Client: The target is the bacteriophage CI repressor helix-turn-helix domain protein from Bacilli: MTKFNERIYALRKANNFTQEEIAQELKVSRQTISNWETGTAQPTIDKVIELANVFDVSMDELIGRSKNKTKKASGILLSLLNQVVTLYLTPVTDVLLSIGRTEIKNCKIIEVNPTSIRIRMEDKNQQVENLIFIKDILGFEKEVN

The starting antibody Fv is: VH: QVQLQESGPGLVKPSETLSLTCTVSGFSVGEGFWHWVRQAPGKGLEWLGVIFNFGLTRYNTPFTSRLTISVDTSKNQFSLKLSSVTAADTAVYYCARADGSYIDHWGQGTLVTVSS VL: EIVLTQSPDFQSVTPKEKVTITCRASQSVYDHLHWYQQKPDQSPKLLIKHATDLASGIPSRFSGSGSGTDFTLTINSLEAEDAATYYCQQEYGFVDTFGQGTKLEIK

Predicted starting complex, target first:
């Protein structure tokens, strides 16, 4: 995974900015930009917002959480259709109330939609189907026998 | 231990596309930044470009219209394509890994000769 | 683009002597200057990162100094195995560049 400091460096280089140019725009020193890019210092949240504007990216793109919020189903999730996985879910109230846990082992992905997946899982010795919103998925692992 | 190995044709005809692959072991191509550098016979090092692990690229100015660097995460590889080659593109080509700003690992290099 | 000019282009040196190689940038690169060693028929190897920081596994006889536009690589007591070509590289600018190289030979 690319660290946040490395993403700042990569975005600056890819956008053809010097550290001086970004420093001038954000009204900080060039050394401050250098420290952010090496991870020896962290920008404040207001400076992170300013960086997102300078790089013309969303906050989610800047921090590496996601790209465009597209209406199309995820290609990665589509590749997992009909496969058995372990899902890792965010500990939010809706997930805890509906699923009862943040880790679902050995579930099968049976449907992939733009904003959700449907899984088949075992609950109290019965096969059940649950709808999981993609926003609530932290990650997954393919099961290896 | 990180190892990088270049592979591809050693001979390419003028006007065709030079295509090389760097196979990475001991490290994921999702970690670090991936460079191509070349060295014409008897000459110094020339930086070609870099791909950052989310598909962002930066190419040296003379190559912006001819160079494509890409990553194949399923094979843990990254590649170089240089179109419309001439004899001036004859060189040893190195793939390299940077730990952020500085290159810390180099491949063994592969000689590519452009000749009819 | 930022041009790096090394001096000298070539030097023949007696073992155990001190060797100094310079790299001058056409504009400030601050500490974004790195040094590599390339022995005959081998790939380059990182020696010094960020102008002064010795890379892992590099003998302490190597050191780097400078910032801005003027940088120096020093080999305090030359060993026979140090016969190589040395390159500086900057990554501060729009694109990365290398110096033209300094070849060291042993007398």
């Amino acid at each position: 995974m690319t660290k946040f400091n490395e993403r700042i460096y990569a975005l600056r280089k890819a956008n053809n900015f010097t550290q001086e140019e970004i420093a001038q725009e954000l009204k900080v020193s060039r050394q401050t930009i250098s420290n952010w890019e090496t991870g020896t210092a962290q920008p404040t949240i207001d400076k992170v917002i300013e960086l997102a504007n300078v790089f013309d990216v969303s906050m989610d793109e800047l921090i590496g959480r996601s790209k465009n919020k597209t209406k199309k189903a995820s290609g990665i999730l589509l590749s997992l259709l009909n496969q058995v996985v372990t899902l890792y879910l965010t500990p939010v109230t809706d997930v805890l109330l509906s699923i009862g846990r943040t880790e679902i082992k050995n579930c099968k992905i049976i449907e992939v939609n733009p904003t959700s997946i449907r899984i088949r899982m075992e609950d109290k010795n019965q096969q059940v189907e649950n709808l999981i919103f993609i926003k609530d998925i932290l990650g997954f692992e393919k099961e290896v026998n | 231990q990180v190892q990088l190995q270049e592979s591809g044709p050693g001979l390419v005809k003028p006007s065709e596309t030079l295509s090389l692959t760097c196979t990475v072991s001991g490290f994921s191509v999702g970690e670090g930044f991936w460079h191509w550098v070349r060295q014409a016979p008897g000459k110094g090092l020339e930086w070609l470009g870099v791909i950052f692990n989310f598909g962002l690229t930066r190419y040296n100015t003379p190559f912006t219209s001819r160079l494509t660097i890409s990553v194949d995460t399923s094979k843990n590889q990254f590649s170089l394509k240089l179109s419309s080659v001439t004899a001036a593109d004859t060189a040893v080509y190195y793939c390299a890994r940077a730990d952020g700003s500085y290159i810390d690992h180099w491949g063994q290099g592969t000689l590519v000769t452009v000749s009819s | 683009e930022i041009v790096l000019t090394q001096s000298p282009d070539f030097q023949s040196v007696t073992p155990k002597e001190k060797v100094t190689i310079t790299c001058r940038a056409s504009q400030s690169v601050y500490d974004h200057l790195h040094w590599y060693q390339q022995k005959p028929d081998q790939s380059p190897k990182l020696l010094i990162k960020h102008a002064t920081d010795l890379a892992s596994g590099i003998p302490s006889r190597f050191s780097g100094s400078g910032s801005g536009t003027d940088f120096t690589l020093t080999i305090n007591s030359l060993e026979a195995e140090d016969a190589a070509t040395y390159y500086c590289q900057q990554e501060y600018g729009f694109v990365d560049t290398f110096g033209q190289g300094t070849k060291l030979e042993i007398k």

Consultant: Every structure and outcome here is a prediction, and none comes from measurement.

Client: Numbering each chain sequentially, what does heavy-chain F33R in CDR-H1 do?

Consultant: It is predicted to impair binding. The phenylalanine rests against E6, Y9 and A10 on a target helix, and arginine probably suits that partly nonpolar patch less well, though the variant cannot be placed reliably. The starting design remains the reference, the best so far, on which each round builds.

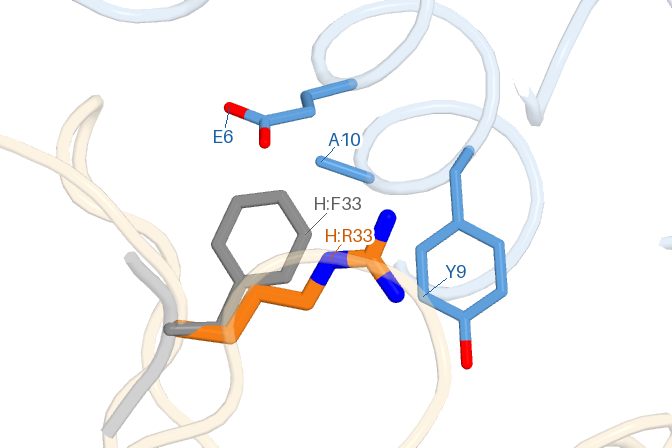
Heavy-chain F33R overlaid on the reference pose, with the old side chain gray, the new one orange and target E6, Y9 and A10 blue. Throughout, dashed lines are the polar contacts of just the one model drawn; the discussion ignores those that don't recur across predictions.

Client: What about heavy-chain L56T with light-chain Y92F?

Consultant: That variant is expected to be a weaker binder. In the reference, CDR-H2 L56 touches target A14, while CDR-L3 Y92 lies against target Q19 and hydrogen-bonds to the E20 backbone. Threonine offers less hydrophobic surface and phenylalanine lacks the hydroxyl, so either could contribute. The new contacts are uncertain.

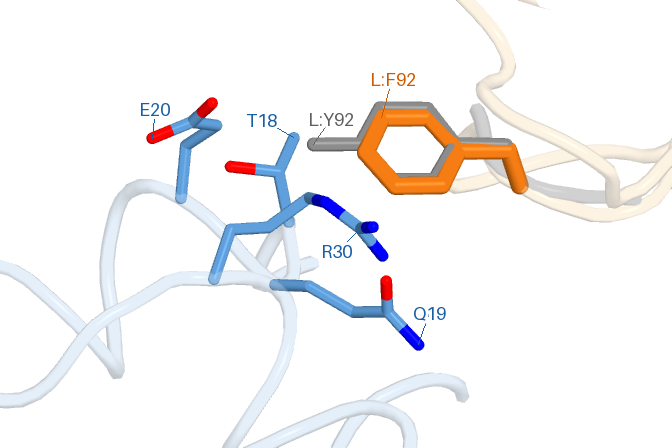
Light-chain Y92F overlaid on the reference pose, near target T18, Q19, E20 and R30.

Client: And heavy-chain F54G with light-chain H32Q?

Consultant: This pair is predicted to improve binding and becomes the reference. Heavy-chain 54 trades ring packing against target R7 for a backbone-to-backbone hydrogen bond with target N68. Nearby, heavy-chain N53 switches its hydrogen bonding from target T2 to E6 and R7, and heavy-chain L56 reaches N68. Light-chain Q32 keeps the histidine's bond to target Q19. Glycine may let CDR-H2 settle closer, but the two replacements are not separated here.

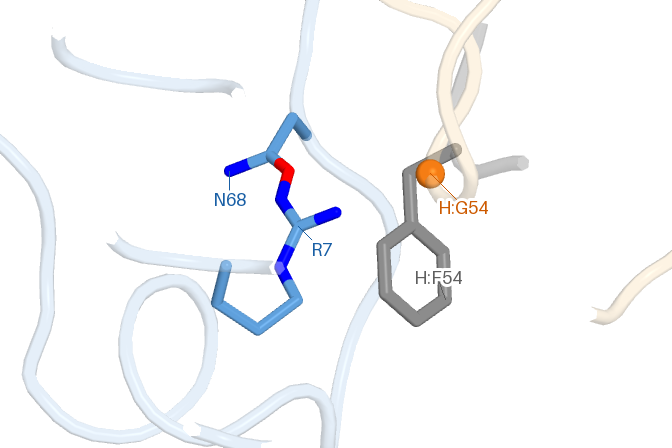
Heavy-chain F54G near target R7 and N68, with the old binder overlaid on the new pose.

Client: How does heavy-chain G54F with light-chain Y30F fare?

Consultant: A weaker binder is expected. The restored ring touches target T2, R7, A10 and N68, but heavy-chain N53 abandons E6 and R7 for T2. In CDR-L1, light-chain F30 still meets target R30, yet has no hydroxyl to bond with E20. Either polar change might outweigh the added packing.

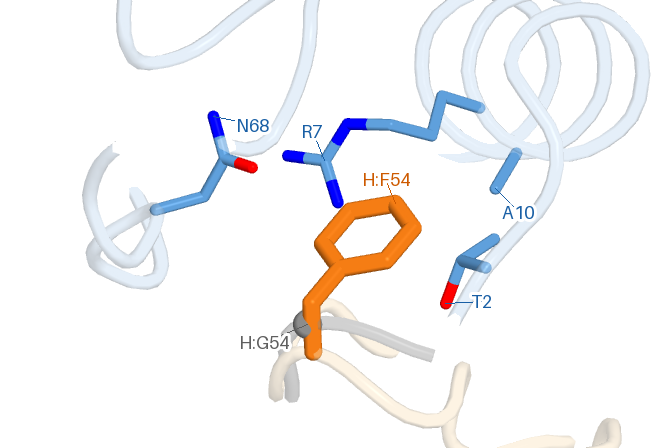
Heavy-chain G54F with target T2, R7, A10 and N68.

Client: What happens with heavy-chain R58L?

Consultant: It is predicted to impair binding severely. This CDR-H2 arginine hydrogen-bonds to N16 in a target loop. No dependable pose emerges for the variant, but leucine's side chain cannot make that bond, which suggests the position needs reach and a hydrogen-bond donor.

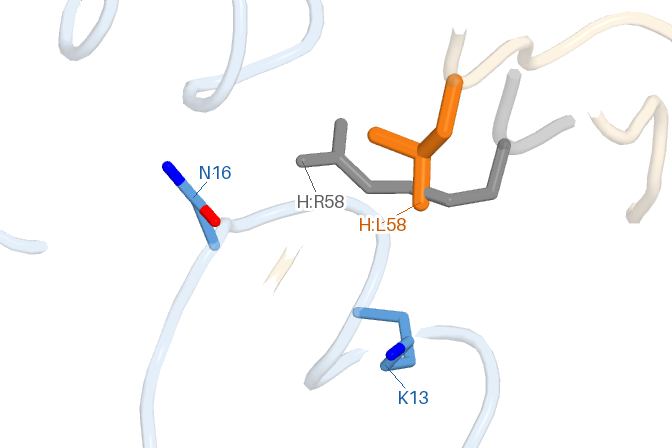
Heavy-chain R58L with target K13 and N16.

Client: And the round with heavy-chain F52M and light-chain Q32D?

Consultant: The result is expected to be a much weaker binder. Heavy-chain F52 covers target Y9, A10 and K13 in the reference, and light-chain Q32 bonds to target Q19. Methionine lacks the flat ring, while aspartate is shorter than glutamine and charged. With the variant's placement uncertain, neither can be singled out.

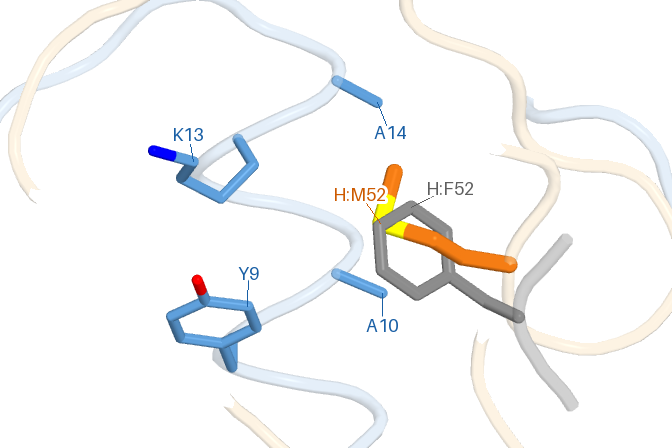
Heavy-chain F52M with target Y9, A10, K13 and A14.

Client: What of heavy-chain R58D with light-chain E91Y?

Consultant: Together they are predicted to impair binding greatly. Aspartate reverses the charge and shortens the reach toward target N16. In CDR-L3, E91 bonds to target Y9 through its side chain and to Y9 and K13 through its backbone, an arrangement a bulky tyrosine might disrupt. Both reasons are inferences, as the variant has no trustworthy pose.

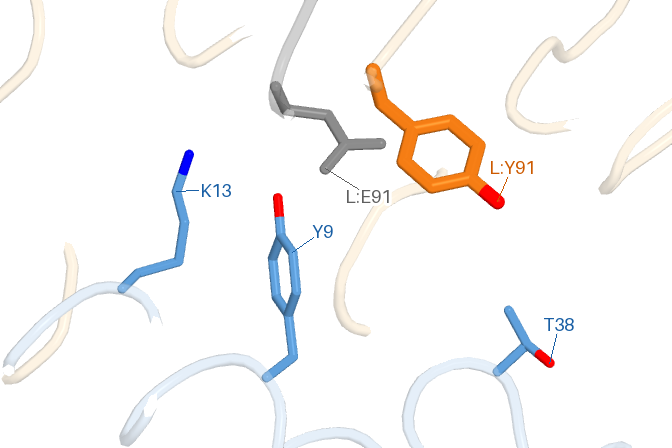
Light-chain E91Y with target Y9, K13 and T38.

Client: How about heavy-chain G32Q in CDR-H1?

Consultant: This is expected to be a stronger binder, and it takes over as the reference. Glycine only grazes target E6, and glutamine only grazes K3 and E6, while heavy-chain N53 loses its backbone bond to target R7. The contacts do not explain the gain.

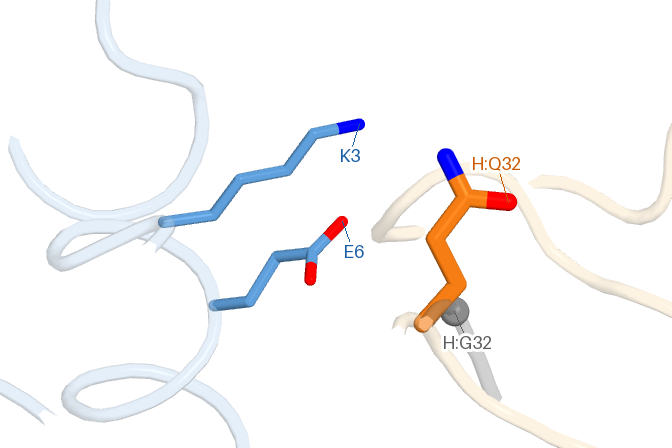
Heavy-chain G32Q with target K3 and E6.

Client: And heavy-chain G100L in CDR-H3?

Consultant: Predicted binding is essentially unchanged, so the reference keeps glycine. Where glycine hardly reaches target E6, leucine lies against E6, Y9 and T38. More contact does not automatically bring a benefit.

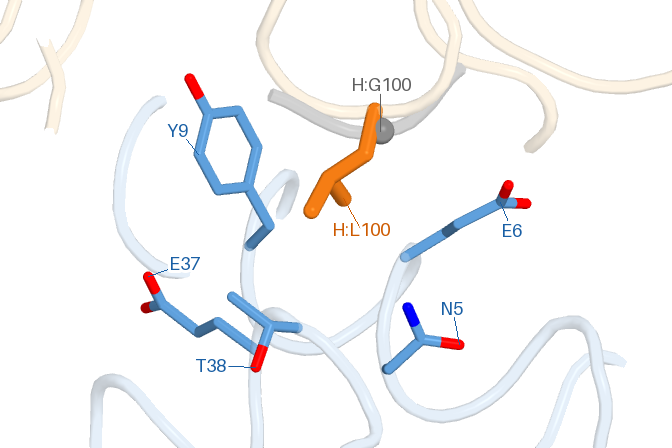
Heavy-chain G100L with target residues including E6, Y9 and T38.

Client: What if heavy-chain G100L comes with light-chain F94G?

Consultant: The combination is predicted to improve binding, and both replacements enter the reference. Leucine again meets target E6 and Y9. Light-chain 94 gives up packing against target N16, F17, T18 and R118, and now just brushes K13 and N16. Elsewhere, heavy-chain T57 gains hydrogen bonds to target T70 and heavy-chain L56 reaches target A10, while heavy-chain G54 loses its bond to target N68 and light-chain Y92 loses one to target E20. Since G100L alone is neutral, F94G appears to matter, by itself or together with the leucine, perhaps by letting the antibody reseat.

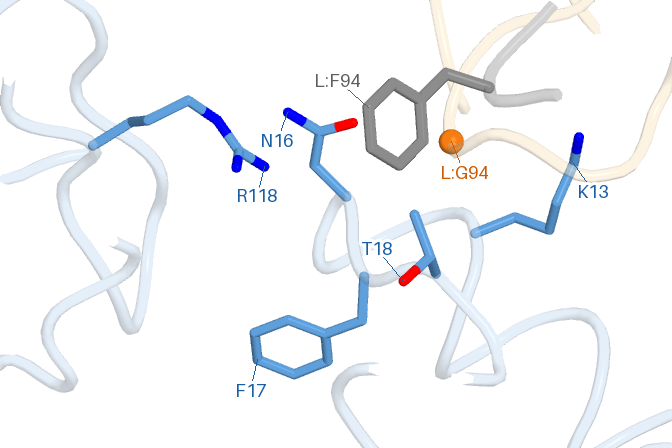
Light-chain F94G with target K13, N16, F17, T18 and R118.

Client: What does heavy-chain F33M with light-chain Y92E give?

Consultant: It is expected to give a weaker binder. Methionine keeps the contact with target E6 but loses Y9. Glutamate preserves the tyrosine's backbone bond to target R12 and its packing on T18 and Q19, but bonds to the backbone of Q19 instead of E20. Heavy-chain S101 gains contact with target Y9, while heavy-chain R58 loses its bond to the target K13 backbone. The loss of either aromatic ring could be responsible.

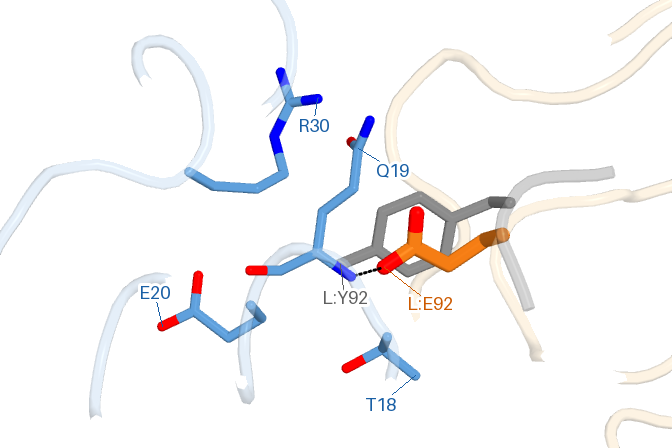
Light-chain Y92E with target T18, Q19, E20 and R30.

Client: And heavy-chain N53G/S101D?

Consultant: This round is predicted to impair binding sharply, and it yields no reliable pose. Glycine removes the side chain that bonds to target E6. In CDR-H3, aspartate puts a charge where serine skims target Y9, which could be costly if it is shielded from water. Their separate effects are unknown.

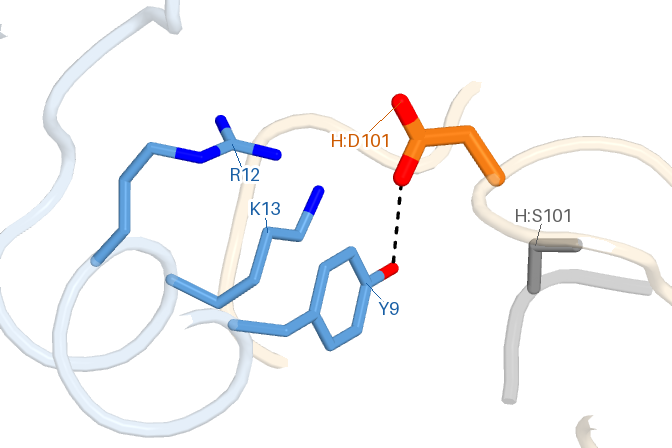
Heavy-chain S101D with target Y9, R12 and K13.

Client: How does light-chain Y92F do alone?

Consultant: It is expected to be a weaker binder. Phenylalanine retains the backbone bond to target R12, and its packing shifts from T18 and Q19 to Q19 and E20, but the hydrogen bond to the E20 backbone disappears. Only the hydroxyl is removed, so that bond probably contributes.

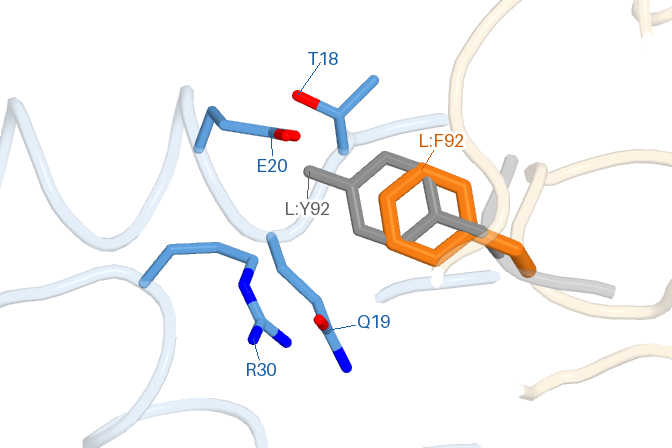
Light-chain Y92F with target T18, Q19, E20 and R30.

Client: What about heavy-chain G54S/L56W?

Consultant: These replacements are predicted to impair binding heavily. Glycine lightly touches target T2 and N68, whereas serine finds no consistent partner. Tryptophan keeps target L11 and N68 and adds K71, but loses A10 and A14. Although heavy-chain G55 gains a backbone bond to target T70, heavy-chain N53 and T57 lose their bonds to target E6 and T70, respectively. Added bulk may displace CDR-H2.

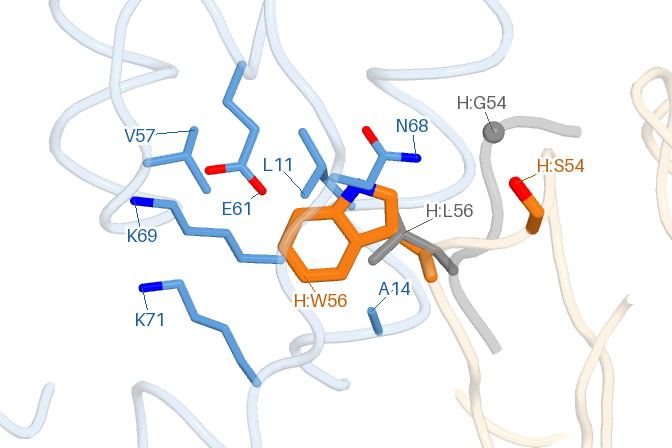
Heavy-chain G54S/L56W with target residues including L11, A14, N68 and K71.

Client: And heavy-chain F33E/L56F?

Consultant: A far weaker binder is expected. Glutamate loses the ring's contacts with target E6 and Y9, possibly because E6 repels it. Heavy-chain F56 holds target L11, A14 and N68 but loses A10. Heavy-chain N53 moves from target E6 to T2, and heavy-chain T57 lets go of target T70. A new backbone bond from heavy-chain L100 to target Y9 apparently does not compensate.

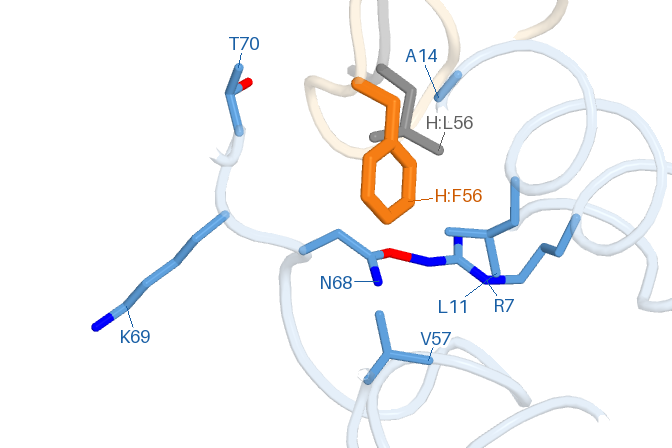
Heavy-chain L56F with target residues including L11, A14, N68 and T70.

Client: Which design comes out best overall?

Consultant: The one carrying heavy-chain G32Q/F54G/G100L and light-chain H32Q/F94G. It is expected to be a much stronger binder than the start, with moderate confidence in its modelled interface. Its sequence is: VH: QVQLQESGPGLVKPSETLSLTCTVSGFSVGEQFWHWVRQAPGKGLEWLGVIFNGGLTRYNTPFTSRLTISVDTSKNQFSLKLSSVTAADTAVYYCARADLSYIDHWGQGTLVTVSS VL: EIVLTQSPDFQSVTPKEKVTITCRASQSVYDQLHWYQQKPDQSPKLLIKHATDLASGIPSRFSGSGSGTDFTLTINSLEAEDAATYYCQQEYGGVDTFGQGTKLEIK

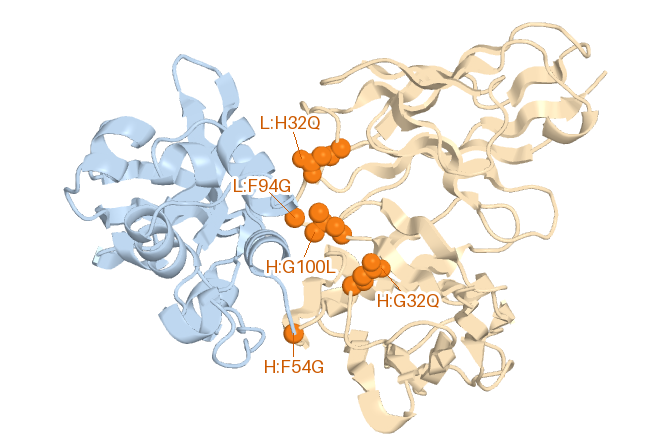
The whole final complex, with the target pale blue, the binder pale orange and side chains that differ from the start as orange spheres.

Client: So what does this target want from a binder?

Consultant: The predictions favor hydrophobic cover along the target helix from E6 to A14: aromatic rings at heavy-chain 33 and 52, and leucine at heavy-chain 56, with another leucine accommodated at heavy-chain 100.

Around that patch they favor well-placed polar groups. Heavy-chain R58 bonds to target N16 and the K13 backbone, and light-chain Y92 offers its hydroxyl to the target E20 backbone. Single replacements support these two, along with heavy-chain F33 and Q32. The model also pairs heavy-chain N53 and T57 with target E6 and T70, and light-chain Y30, Q32 and E91 with target E20, Q19 and Y9, while light-chain D96 forms a salt bridge with target K13.

Glycine is favored over phenylalanine at heavy-chain 54 and light-chain 94, and large aromatics are disfavored at heavy-chain 56, though that evidence comes from paired replacements. The predictions also argue against charge at heavy-chain 33, giving up the arginine at heavy-chain 58, and removing the hydroxyl at light-chain 92.